# Design review: a minibinder for an ascorbate-specific PTS EIIA component

## The starting design and how it sat

The target was the EIIA component of an ascorbate-specific phosphotransferase system (PTS) from Spirochaetaceae.

Target sequence: MPSFVQRLVDAGTVATGVAARDWEEAIRSGGKMMVDAGLCESRYIDAIIENHKNFGPYFIVAPGIAMPHAKPENGVLKTGYAFVMLHTPVAFGDEENDPVDMLIFAGAVNREEHNEEVVAQVAELCDSDEYIGRLRASSNRDEVIAVLKDFDRAFQAGELE

Starting minibinder, 78 residues: MELLERLAERLKQLPMKAKTDPEAREEYLRVFEAFAKEVEKQEKKEEEEGLSEEESKELGGYQEIYIRSYFRYRMLRR

Computed backbone of the complex, before any changes:
Amino acid sequence: MPSFVQRLVDAGTVATGVAARDWEEAIRSGGKMMVDAGLCESRYIDAIIENHKNFGPYFIVAPGIAMPHAKPENGVLKTGYAFVMLHTPVAFGDEENDPVDMLIFAGAVNREEHNEEVVAQVAELCDSDEYIGRLRASSNRDEVIAVLKDFDRAFQAGELE
Amino acid sequence: MELLERLAERLKQLPMKAKTDPEAREEYLRVFEAFAKEVEKQEKKEEEEGLSEEESKELGGYQEIYIRSYFRYRMLRR
């Protein structure tokens, strides 16, 4: 089964320097990458936005990091991710973790894959101050991909803390 | 669903103290584990028996709370 990083690389869904004026624009910008890559229908992105409106900022999962997602049945076509670094951080409404500069979009084809694999891998990345710091220090897409590949190697090798 | 509501409310109340108070930290860990088990139970029920439209929407909200609480649980458990 492909890792989180392998899926990002295979889909080519990594962007840096993304401009957005607010959280909805940020989600629609990264969501377009998911749709264009064939990972989900546009209604999945609408569901993510509706979830934020209905449930508040629950997918703001760590300082400055959001994991936008919705239910598999809301239009996921195949399991995949998009990784977005914003040019300027944006508020999502979470006092503890705002502002957000990093979005990790996730779409899984079923709940089991989402909870047991998708969420766990993103959580492992978010727990690593070293890798998060390196991602934030990256200036372009290629640098981000190199850091993610290094994380994936360490994760697969059982070398993370 | 009543148990999920109580546990989610408790998870909402504990985070600030759990960072610095060992007793509050242990309480958060226990409450989260109970919450996670109950979410899984309701997910299995949905899969095997089905839930009403209203119940499925409520479960969706608790699944979102689970995700946010899971990240904090990992941090505190270290």

All structures and effects described here were predicted by computation, and none was checked by experiment.

The helical binder met the target mainly through its third helix. Binder Y70 and F71 lay on a nonpolar patch formed by target V61, V119, V122, A123 and C126. Binder E64 and I67 touched target H69, and binder R68 rested on target Y58 while pairing with target D94. Other salt bridges joined binder K19 and R72 to target E96, and binder R74 to target E124 and D127. From the second helix, binder E43 reached target R111.

## The middle of the third helix

The first step combined I67L and R72I and left predicted affinity about the same. Leucine kept the contact with target H69 and added target F59, M67 and V119, while isoleucine at binder position 72 gave up the salt bridge to target E96. A gain may have offset a loss, or neither change may have mattered much.

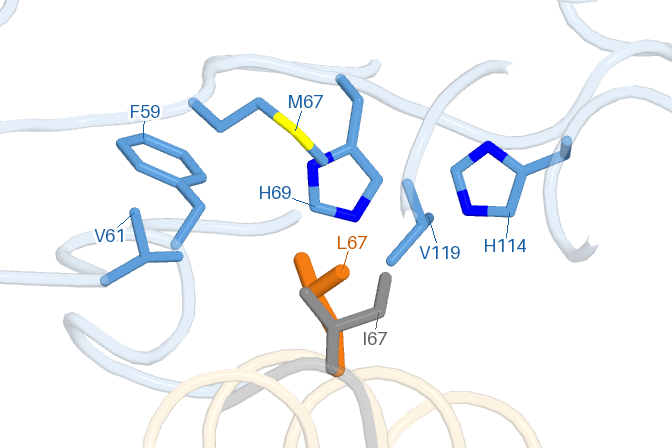
Binder I67L, with the old side chain in gray, the new one in orange, and target residues including F59, M67, H69 and V119 in blue. Dashes in these pictures mark polar contacts in a single prediction; only those that persist from model to model count as bonds in the text.

R68K with F71I ranked lower than the starting design. Binder F71 had covered target V61, V122, A123 and C126, and a smaller, branched isoleucine may fill that space poorly. The variant could not be placed reliably, however, and this step did not separate the two changes.

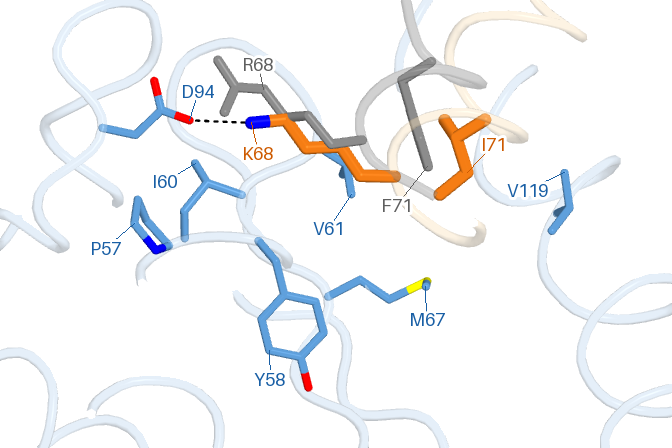
Binder F71I and R68K, with target Y58, I60, V61, M67, D94 and V119.

Pairing R68K with F71N was expected to reduce affinity greatly. Again no dependable pose emerged. This variant differed from the previous one only at binder position 71, suggesting that the nonpolar patch tolerated a polar amide even less than a smaller hydrocarbon.

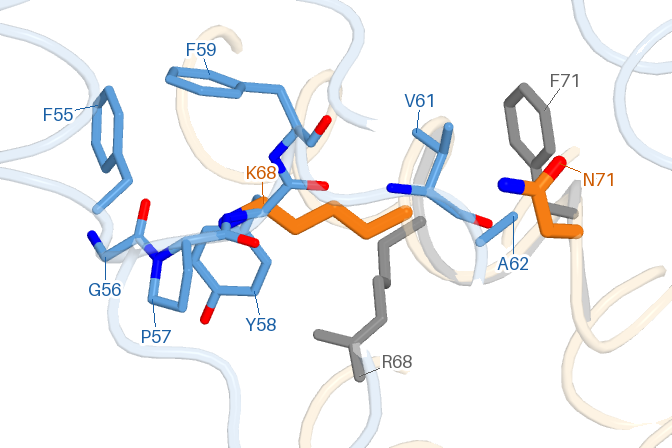
Binder F71N and R68K, overlaid on the earlier design's pose, with target F55, Y58, F59 and V61.

## The flank around target F55 and R111

E64S made no clear difference to the ranking. Serine preserved the hydrogen bond to target H69 but lost the packing on target Y58, and binder E46 gained salt bridges to target K71 and R111. A negative charge at binder position 64 thus appeared dispensable.

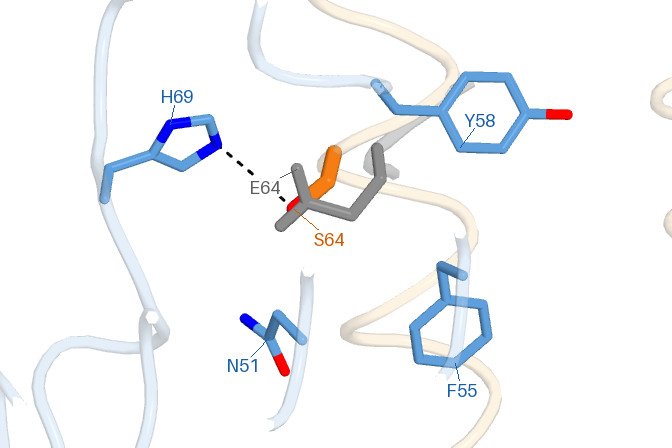
Binder E64S beside target N51, F55, Y58 and H69.

The calculation was indifferent to E43L with I65Y, so the starting design remained the incumbent. Leucine leaned on target R111 as glutamate had, and neither residue at binder position 65 made a lasting target contact. A salt bridge from binder E46 to target R111 appeared without evident benefit.

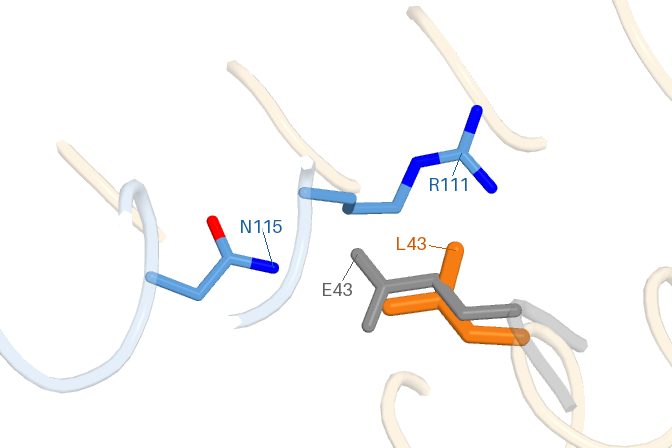
Binder E43L near target R111 and N115.

With G61K, predicted affinity increased, and the variant became the incumbent. Glycine had made no persistent contact, whereas lysine lay against target F55, plausibly using its hydrocarbon stem to cover the ring. Binder E64 also reached that phenylalanine, and binder E46 paired with target R111. Both secondary contacts had appeared in neutral steps, making the lysine's own packing the likelier explanation.

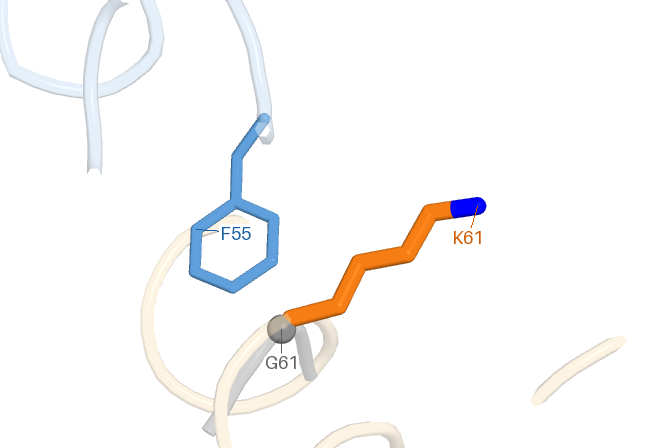
Binder G61K and target F55.

G60L ranked level with the new incumbent and was not kept. Leucine settled against target F55 and K71, which glycine had only grazed. Meanwhile binder E64, I67 and R78 lost contacts with target F55, H114 and D127, respectively, perhaps cancelling the local gain.

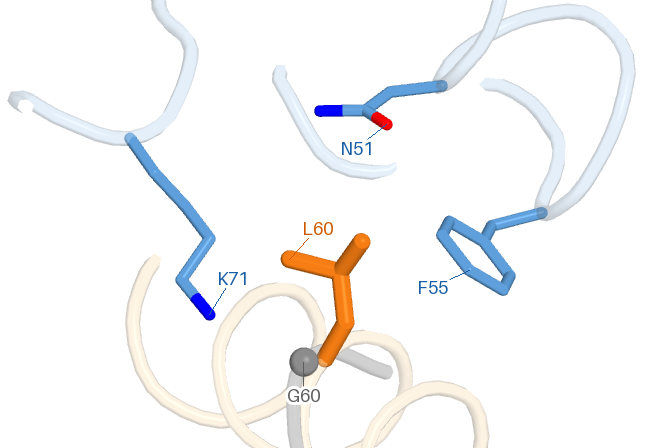
Binder G60L with target N51, F55 and K71.

## The center, from target Y58 to D127

I67V together with R68K was favored by the calculation, and both changes were carried forward. Valine retained target H69 and V119 but no longer reached target H114. Lysine kept the packing on target Y58 and the salt bridge to target D94, lost the incumbent's bridge to target E96, and added a hydrogen bond to the backbone of target I60. Binder E47 also lost a bridge to target R111. The compact ammonium group may have fitted this site better than arginine's broad tip, although neither change was tested alone.

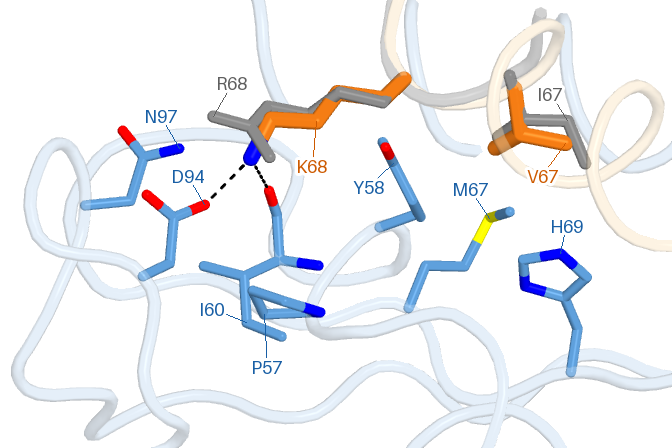
Binder R68K and I67V among target Y58, I60, M67, H69 and D94.

The next step, Q63R with K68Y, was expected to give a much weaker binder. Arginine at binder position 63 pressed against target R111, bringing like charges together. Tyrosine touched target Y58, F59 and H69 and hydrogen-bonded to the histidine's backbone, but gave up lysine's links to target I60 and D94. The pose shifted, and binder Y70 left target A123. Either change could have been responsible.

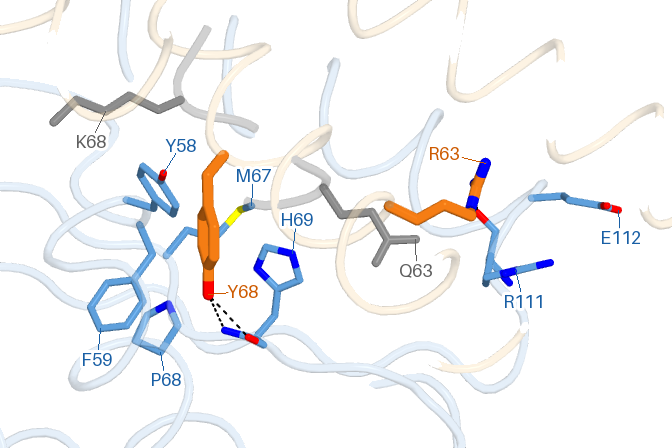
Binder K68Y and Q63R, with target Y58, F59, H69 and R111.

K68I alone sharply decreased predicted affinity. The model could not settle on a placement, so the new contacts were unknown. Isoleucine can form neither the salt bridge to target D94 nor the side-chain hydrogen bond to the backbone of target I60, which suggested that hydrophobic bulk was insufficient here.

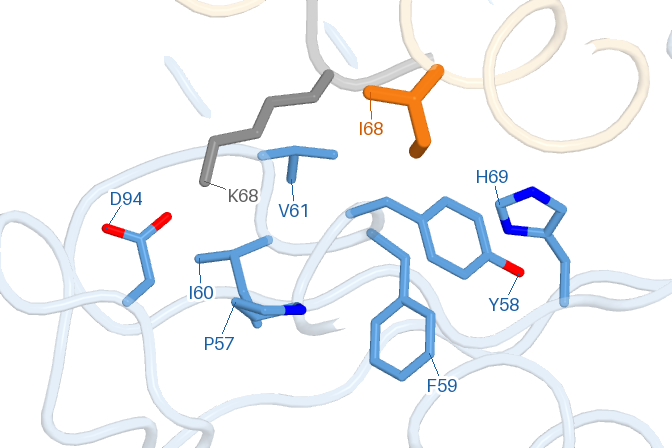
Binder K68I near target Y58, I60, H69 and D94.

V67K combined with R74N ranked far lower than the incumbent. No trustworthy pose was obtained, but both changes offered plausible causes. Lysine introduced a charge where valine had lain against target H69 and V119, and the short, neutral asparagine could not replace arginine's salt bridges to target E124 and D127.

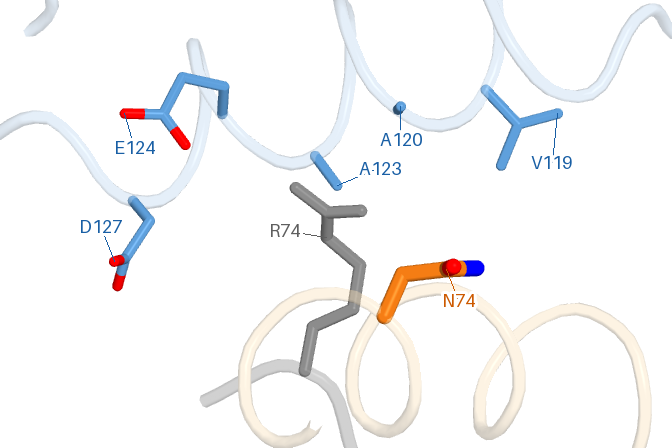
Binder R74N with target A123, E124 and D127.

The calculation strongly disfavored S56E with F71S. Binder S56 had only brushed target K71, while binder F71 had nestled among target V61, M67, V122, A123 and C126. The variant's placement was uncertain. Loss of the ring would fit the earlier results at binder position 71, though a cost from S56E could not be excluded.

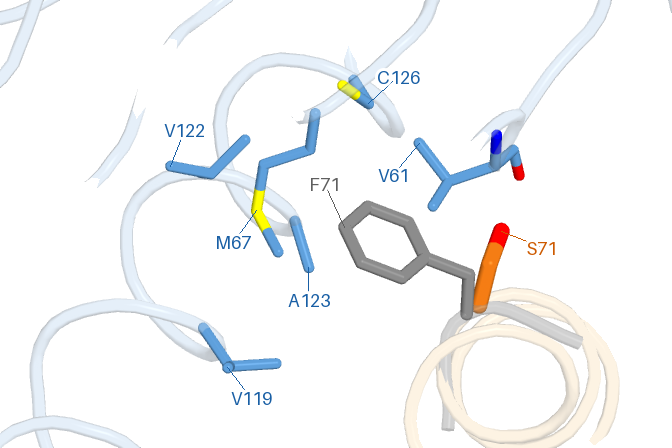
Binder F71S, superimposed on the earlier design's pose, with target V61, M67, V122, A123 and C126.

## The rim at target E96, N115 and F55

K19R left the ranking essentially unchanged. In the incumbent, lysine made only glancing contact with target E96, whereas arginine packed against it and formed a salt bridge. Such pairs can yield little when water competes for both charges, which may have applied here.

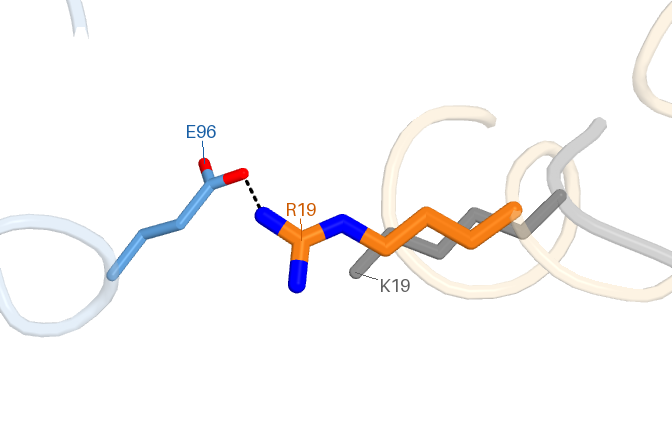
Binder K19R and target E96.

Predicted affinity also held steady with E43D. The shorter aspartate still touched target R111 but lost the hydrogen bond to target N115, while binder Q63 gained contact with target R111. That hydrogen bond seemed to be minor or readily compensated.

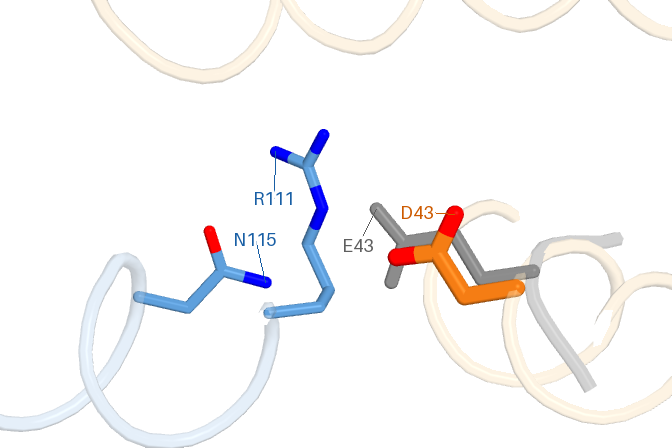
Binder E43D beside target R111 and N115.

K57D was neither favored nor disfavored and, like the preceding two changes, was not retained. Both side chains merely skimmed target F55, probably explaining why a full charge reversal mattered so little.

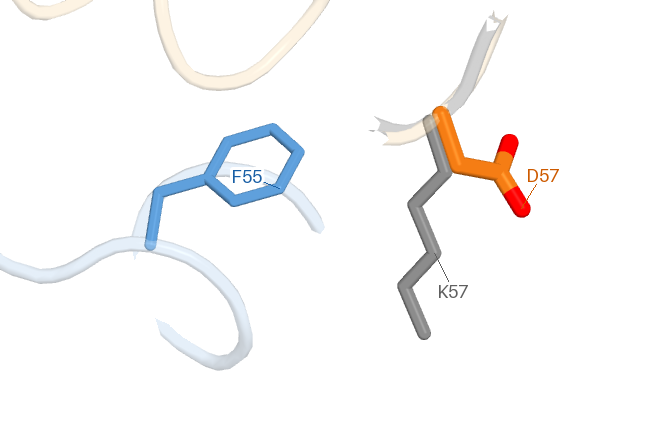
Binder K57D near target F55.

E64L with Y66W was expected to enhance affinity, and this variant replaced the incumbent. Leucine gave up the hydrogen bond to target H69, kept the packing on target F55 and H69, and added target N51. Tryptophan lay against target N115 and V119, where tyrosine had scarcely reached the former. Binder S56 also gained a backbone hydrogen bond with target K71. Broader packing was a reasonable explanation, but the two changes' shares were not resolved.

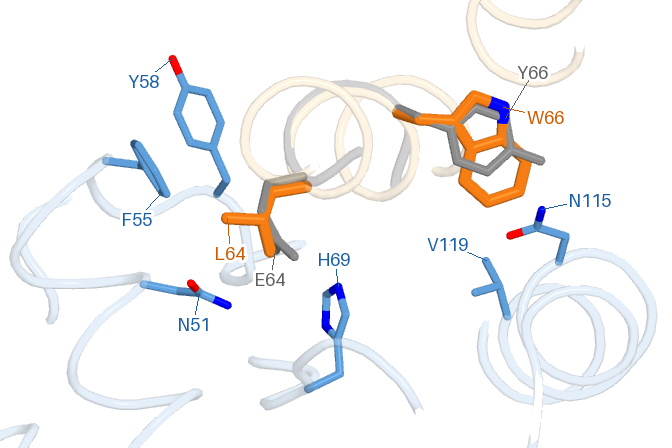
Binder E64L and Y66W, with target N51, F55, H69, N115 and V119.

## The interface as a whole

The best design carried G61K, E64L, Y66W, V67 in place of I67, and R68K. It ranked far higher than the start, and its interface was predicted with confidence.

Final sequence: MELLERLAERLKQLPMKAKTDPEAREEYLRVFEAFAKEVEKQEKKEEEEGLSEEESKELGKYQLIWVKSYFRYRMLRR

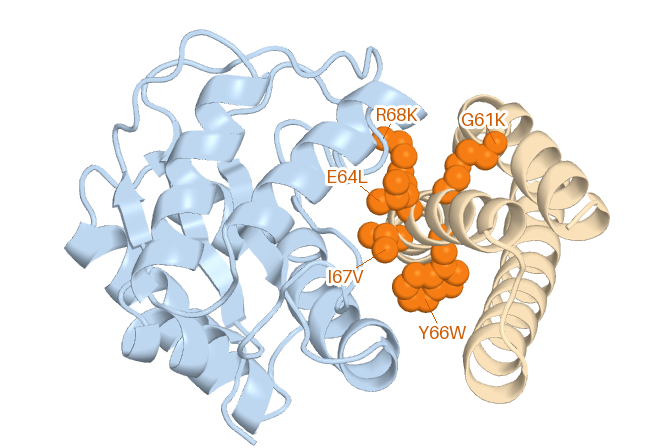
The final complex, with the target in pale blue, the binder in pale orange, and side chains that differ from the start as orange spheres.

The predictions favored a third helix presenting phenylalanine at binder position 71 to the nonpolar patch around target V61 and V122, with binder Y70 alongside. At binder position 68 they favored a flexible cation, lysine in the best design, able to reach target D94 and the backbone of target I60. An aliphatic residue at binder position 67 and arginine at 74, facing target E124 and D127, also appeared worth preserving, although they were only disrupted together.

Around that center, the higher-ranked designs covered target F55 with binder K61 and later L64, and reached target N115 and V119 with binder W66. The changes tried at binder positions 19, 43, 57 and 60 made little difference. The calculations argued against a smaller or polar residue at binder position 71 and an uncharged one at 68, and, less certainly, against positive charge at 63 or 67 and its removal at 74.